A minibinder against a DUF47 family protein

The starting design is a 63-residue helical minibinder that lays its second and third helices against a DUF47 family protein from a Chlamydiota bacterium.

Target: MLKFSKIFGSNPFKLLMAHMQIVSSSMEKLQEAIDCTLNGKYHDIGPIVSELSKIEFNADSLKLEIRNSITRAFFPIIRKEDVLELVILQDMIANKALEAGNVLSYRELEFFETLKPLFIDYNQKCLDVFLDTKKVVLELTDLLEASFGGPEFERVRNMVEITAHKEYESDLLRQRLMKELYALSAHDKNFTLFYQTNKFIETLGQIAHVCEGLALKILLTLDKN

Starting binder: SQDAEFRARLRDLRERFPRVKGASAQDALVADVVGLLRDASKAGNDDVADQVEDLLEAVLDRS

Predicted starting complex, target first:
């Protein structure tokens, strides 16, 4: 059981920030594994995913401690139930990042060369959705520590709207990727390659979708208060 | 020993902290500090755990 008696007692929202920073580290490791896959450095993926698993375990451990400690916390601006929901959504991102990394590690995924440019655009868009979501979470911790007015709320609303639009764009890219993957697979009957590629593209899209949900939950939470 | 291993990890993290540049390095540092806090806490090493919690607070205040 983790000990947070000093931090939690003085500023419990620092633990939400710490959790998101760990989740961000897991997303960075996922990007390293993707880069290795795209460049044919398959022997590097196993160690990277092992580190990703360790990071995900640290995120899960912190989530459990936040849940166990929340009854001792005072949250003058936000309900305890909303804090729990936020950390659960944040932890799903780390879980999905590990799932995506595991898919890359099961076998050497030799990405179709003609698919790589569109995949790179798609991956960047999904990463941008995450990075925008991380900014929203970090803004939340600042707002909850200080008395911010309507301009700060409007800034968060605009950030969430941008995040939602990027997630929509990522879904359009995913649909284009799927059409191209199916077209390539009509000429290449390697079912294992098709399935692994499809599973990875879908899992990456799930990360972007959870990120949008988290950003929206933050906005709805702030709007109630 | 396990205590010596924990203290070596803590020393490395303390040296790393002032040299961190950029969000990726900051996030990786937070993850590693939390990992050591978990490991020291599970082992019942209260002295290392207290020092790691102090480091975590300092790391979070700089972000």
């Amino acid at each position: 059981m983790l000990k947070f008696s000093k931090i939690f007692g003085s500023n419990p929202f620092k633990l939400l920030m710490a959790h998101m920073q760990i989740v961000s580290s897991s997303m960075e490791k996922l990007q390293e594994a993707i880069d290795c896959t795209l460049n044919g450095k398959y022997h590097d993926i196993g160690p990277i995913v092992s580190e990703l698993s360790k990071i995900e375990f640290n995120a899960d451990s912190l989530k459990l401690e936040i849940r166990n400690s929340i009854t001792r916390a005072f949250f003058p601006i936000i309900r305890k139930e909303d804090v729990l929901e936020l950390v659960i959504l944040q932890d799903m991102i780390a879980n999905k990042a590990l799932e995506a990394g595991n898919v890359l590690s099961y076998r050497e995924l030799e990405f179709f060369e003609t698919l790589k440019p569109l995949f790179i655009d798609y991956n960047q868009k999904c990463l941008d959705v995450f990075l925008d979501t991380k900014k929203v979470v970090l803004e939340l911790t600042d707002l909850l520590e200080a008395s911010f007015g309507g301009p700060e709320f409007e800034r968060v609303r605009n950030m969430v709207e941008i995040t939602a639009h990027k997630e929509y764009e990522s879904d359009l890219l995913r649909q284009r990727l799927m059409k191209e993957l199916y077209a390539l697979s009509a000429h290449d009957k390697n079912f294992t390659l098709f399935y692994q590629t499809n599973k990875f593209i879908e899992t990456l899209g799930q990360i972007a979708h959870v990120c949008e949900g988290l950003a929206l939950k933050i906005l709805l939470t702030l709007d109630k208060n | 020993s396990q205590d010596a291993e924990f203290r070596a990890r803590l020393r490395d993290l303390r040296e790393r902290f002032p040299r961190v540049k950029g969000a990726s390095a900051q996030d990786a540092l937070v993850a590693d500090v939390v990992g050591l806090l978990r490991d020291a806490s599970k082992a019942g090493n209260d002295d290392v755990a207290d020092q790691v919690e102090d480091l975590l607070e300092a790391v979070l205040d700089r972000s």

Along helix 2, binder V30, A31 and V34 gather around target I22, L37 meets target F4, and R38 hydrogen-bonds to target N58. Binder S24 and D27 add polar links. On helix 3, L56 covers target F4 and I7, while D54 and D61 pair with target K6 and K14. All structures and outcomes here are computed, not measured. Each step modifies the baseline, the best design so far.

We begin with A23K/S41A/L60V, for which predicted affinity falls relative to the baseline. Binder A23 and S41 had little or no contact, whereas L60 lay against target K14, M17 and A18. Valine may be too short there, but the variant has no reliable pose to inspect.

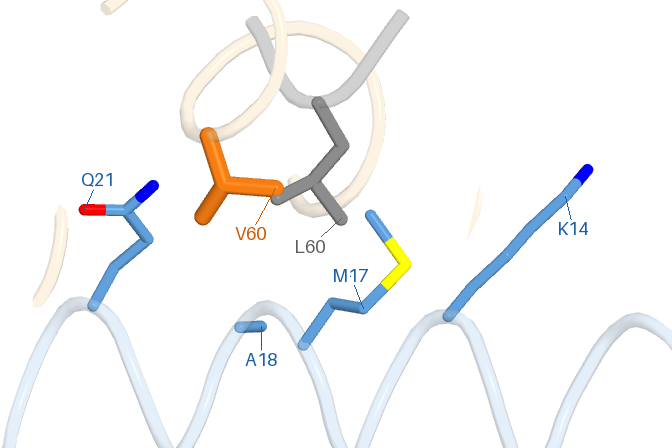
L60V near target K14, M17, A18 and Q21, with the old side chain gray, the new one orange and the target blue. Throughout, dashed lines are the polar contacts of just the one model drawn; the discussion ignores those that don't recur across predictions.

The complex with E53H/L60M is modelled as less tight than the baseline. Histidine removes the negative charge beside target K3 and I7, and methionine makes position 60 more flexible. Either could matter, and the pose is again uncertain.

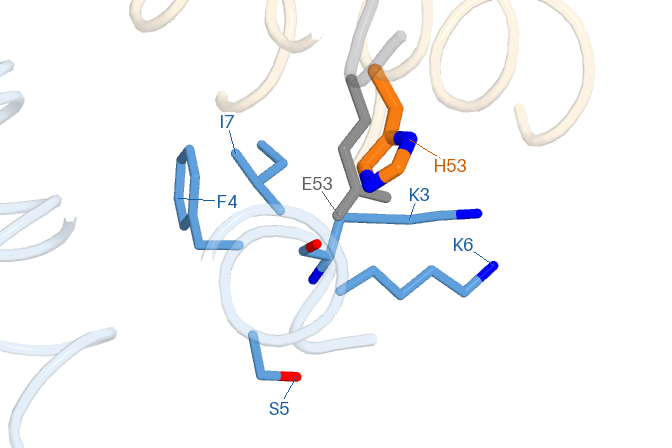
E53H beside target K3 through I7.

The binder bearing K42E/E53D/L60A is predicted to underperform. Binder K42 only grazed target F57, while the other replacements shorten side chains that rested on the target. Lost reach is plausible, though no dependable pose confirms it.

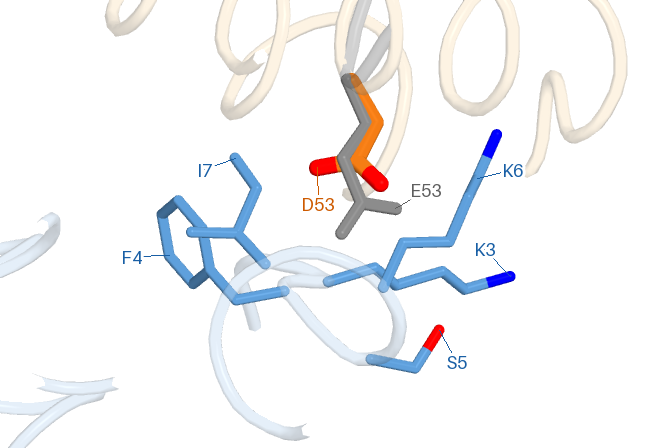
E53D laid onto the earlier pose, beside target K3 through I7.

L56F/L60T is expected to lower affinity, and its placement is unresolved. Phenylalanine adds bulk against target F4 and I7, and threonine is smaller and more polar than leucine. These unsuccessful variants all replace L60, which suggests it matters, but none replaces it alone. The starting design remains the baseline.

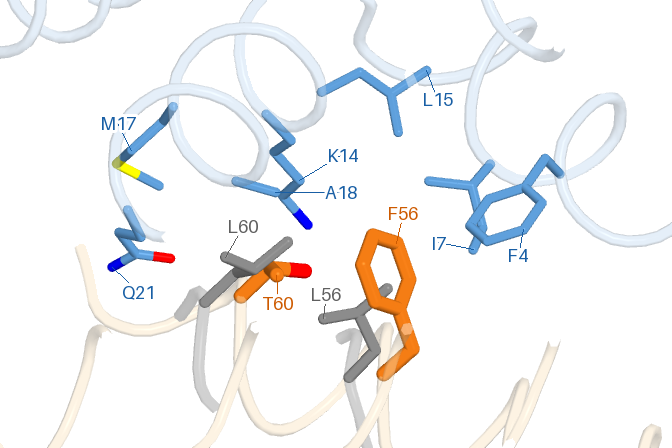
L56F and L60T with target F4, I7, K14, M17 and A18.

Next comes P18A/Q26T, probably much tighter than the baseline. The local contacts don't explain it: binder position 18 stays off the target, and 26 still only brushes target Q21. Elsewhere, binder D50 gains a salt bridge to target K6, and S63 a hydrogen bond to Q21. Removing a proline may steady helix 1, but that is conjecture. Both replacements carry forward.

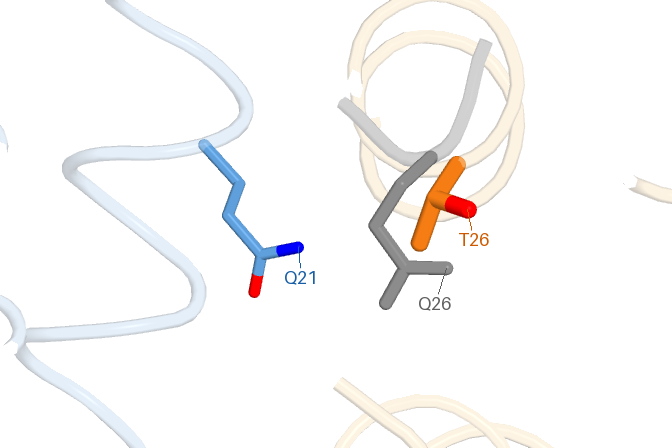
Q26T next to target Q21.

For L37V/A49Y/D61A, predicted affinity drops sharply. Binder V37 still touches target F4, and Y49 gains a hydrogen bond to its backbone. However, A61 cannot pair with target K14, and the new D50 and S63 links disappear. The polar losses may outweigh the gain.

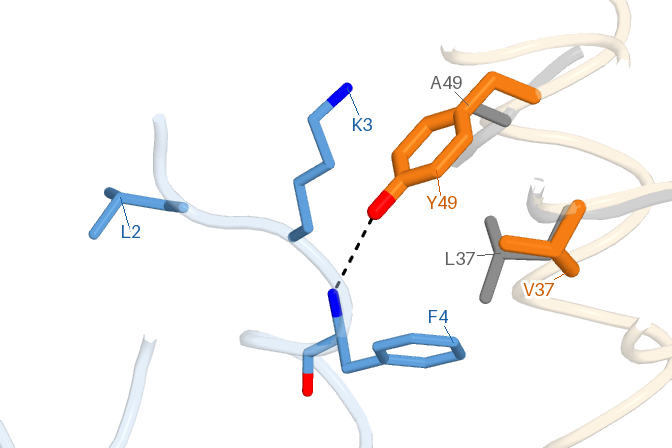
A49Y and L37V around target L2, K3 and F4.

The A31V/R38M/E57L complex is predicted to be tighter. Binder V31 keeps its contact with target I22 and its backbone hydrogen bond to N58, and now reaches I55. Position 38 trades contacts with target F57 and N58 for packing against F4, S61, L62 and E65, which seems to suit a flexible, nonpolar methionine. Binder L57 offers target I7 a greasier partner. Binder D50 and E53 also gain backbone hydrogen bonds and D54 packs against target K6, although the S63 bond goes. The replacements share the credit and enter the baseline together.

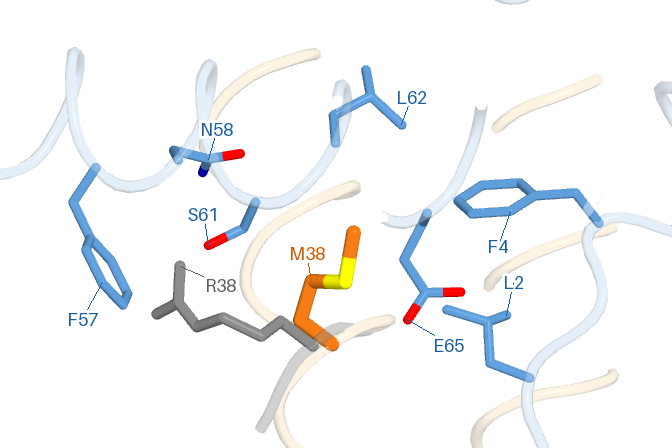
R38M among target F4, F57, N58, S61, L62 and E65.

With M38K/E53L, the binder is predicted to fare far worse. Lysine puts a charge into methionine's partly hydrophobic site. Leucine cannot make the side-chain hydrogen bonds that binder E53 offered the backbone of target S5, K6 and I7. Both are plausible costs, but no trustworthy pose emerges.

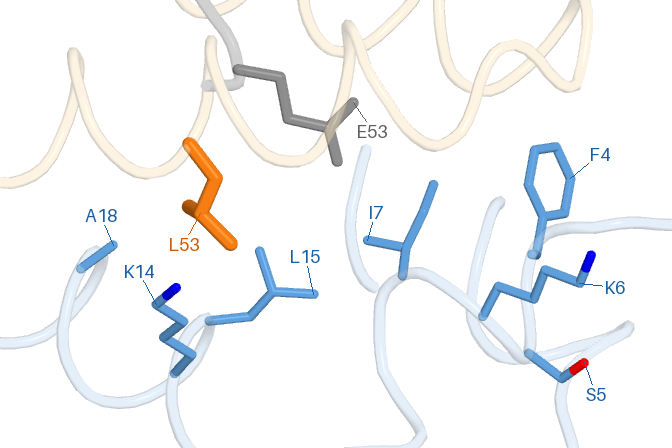
E53L with target F4, S5, K6 and I7 among the surrounding residues.

A23T/M38R/K42M is expected to weaken binding greatly. The pose shifts: binder T23 meets target S25 and I55, R38 lies against S69, and M42 skims R72. These new contacts apparently do not make up for the site M38 occupied.

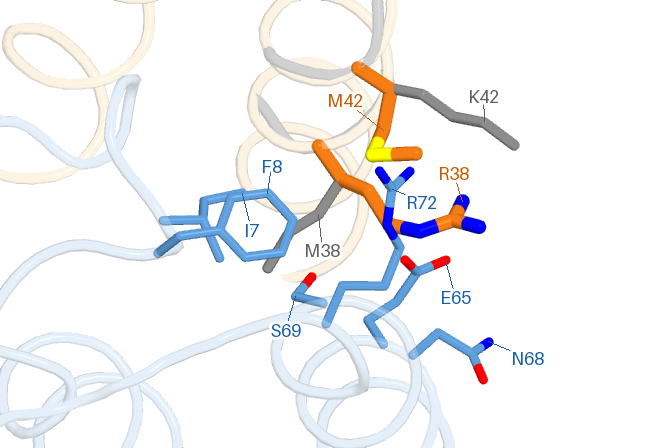
M38R and K42M near target E65, S69 and R72, with the old binder laid onto the new pose.

D27G/E53I/S63N is probably far looser than the baseline. Glycine gives up binder D27's hydrogen bonds to target Q21 and S24 and its salt bridge to K134. Binder I53 still packs against target K6 and I7 but loses the backbone bonds, while N63 remains peripheral. Several helix 3 contacts also go, and new ones to target K3 seem a poor exchange for two polar anchors.

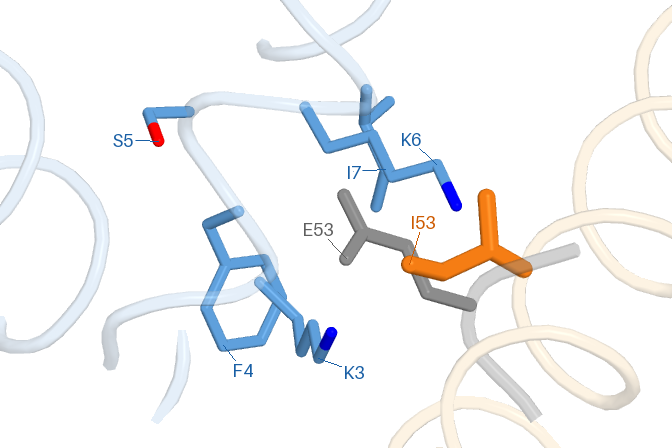
E53I against target K3 through I7.

For L37I/N45D/V52A, computed affinity rises. Binder I37 sits against target F4 as leucine did, and positions 45 and 52 have no lasting target contact. Binder M38 extends to target K3, while D50 loses its backbone bond. These small shifts don't clearly explain the improvement. The variant becomes the baseline.

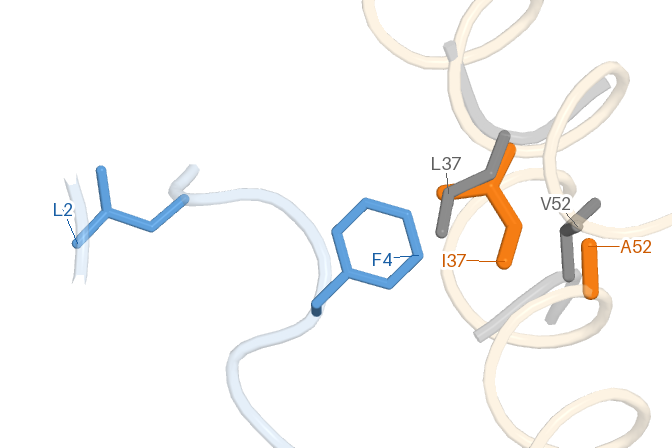
L37I and V52A, shown with target L2 and F4.

The I37L/M38R/R62Q complex is predicted to be much less tight. Binder L37 touches target L2 as well as F4, and Q62 stays off the interface. R38 hydrogen-bonds to target N58 but abandons methionine's broad packing. Despite small gains elsewhere, binder V31, S41 and L56 lose their respective contacts with target I55, K3 and F4, suggesting a poorer overall fit.

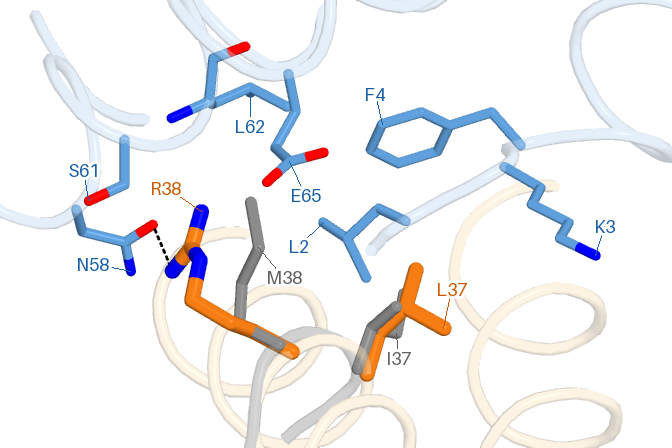
M38R and I37L near target L2, F4, N58, S61 and L62.

The binder carrying G35Y/D50L/D54E is predicted to underperform badly, with no convincing pose. Tyrosine may crowd target N58, which glycine only just touched. Binder D50 and D54 both paired with target K6, and the replacements remove one acid and lengthen the other.

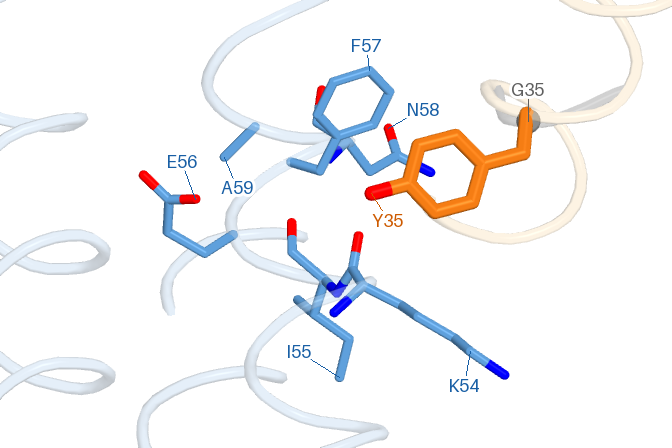
G35Y laid onto the earlier pose, near target I55, F57 and N58.

K21E/I37L/M38R is expected to reduce affinity substantially. Binder position 21 stays off the target. R38 again bonds to target N58, keeping only S61 from methionine's site, and the S41 and L56 contacts with target K3 and F4 again go. The recurrence implicates I37L/M38R as a pair, without separating them.

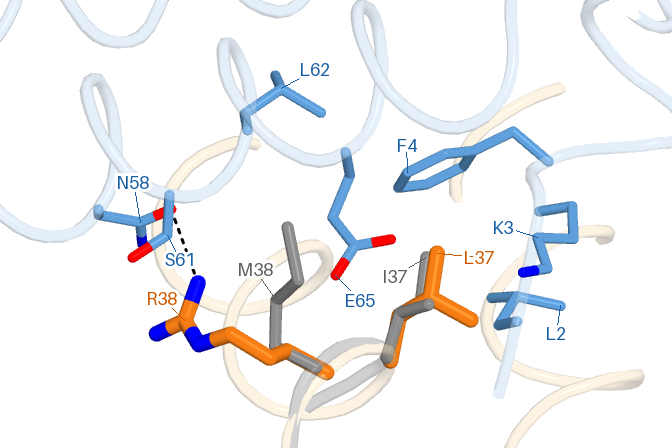
M38R and I37L with target K3, F4, N58, S61 and E65.

A28L/V34K/I37V is probably much looser. Binder A28 sat at the margin, near target S25, and valine trims the side chain facing target F4. Lysine at 34 would press a charge against hydrophobic target I22, my main suspect, though the pose is too uncertain to tell.

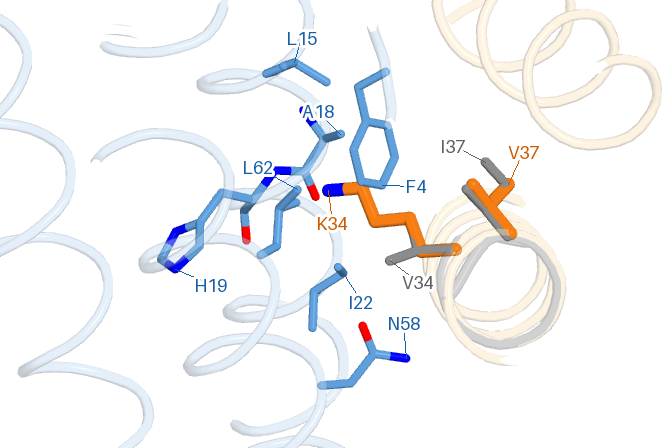
V34K and I37V laid onto the earlier pose, near target F4, I22 and L62.

For S41N/D50E/L57R, predicted affinity falls steeply. Binder R57 exchanges packing on target I7 for a place near K14, where like charges may repel. E50 touches target K6 without a salt bridge, and N41 moves from target K3 toward F8 and G9. The pose shifts, costing binder S24 its bond to target E28 and V31 its hold on I55 and N58.

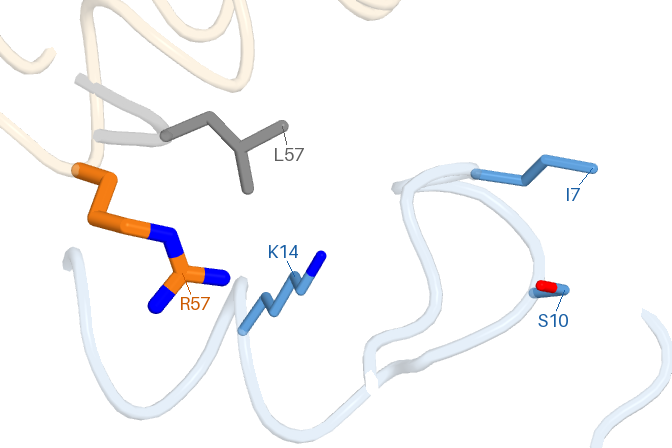
L57R near target I7, S10 and K14.

The I37K/D50E/E53Q complex is modelled as far weaker, with no settled pose. Lysine brings charge to target F4, E50 lengthens a partner of target K6, and glutamine neutralizes binder E53, perhaps weakening its backbone bonds. The baseline stands.

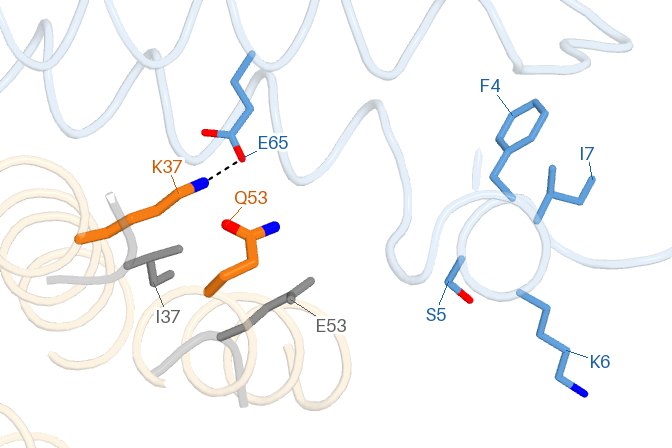
E53Q and I37K near target F4, S5, K6, I7 and E65.

The best design overall carries P18A/Q26T/A31V/L37I/R38M/N45D/V52A/E57L. It has a confidently modelled interface and is predicted to bind far better than the start.

Final binder: SQDAEFRARLRDLRERFARVKGASATDALVVDVVGLIMDASKAGDDDVADQAEDLLLAVLDRS

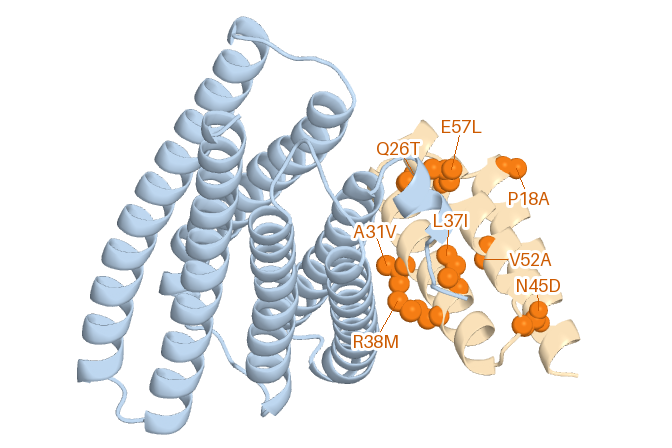
The final complex, with the target pale blue, the binder pale orange and the changed side chains as orange spheres.

For this target, the predictions favor a nonpolar center bordered by polar anchors, though no replacement was tested alone. The center has valines at binder 30, 31 and 34 around target I22, isoleucine at 37 and methionine at 38 against target F4, leucines at 56 and 57 on target I7, and leucine at 60 by target M17 and A18. Around it, binder S24 bonds to target E28, D27 engages target Q21, S24 and K134, and E53 holds the backbone of target S5 through I7. Aspartates at binder 50, 54 and 61 meet target K6 and K14. The predictions argue against positive charge at binder 34, 37, 38 or 57, bulk at 35, replacing E53 or L60, and removing the acids that face the target's lysines.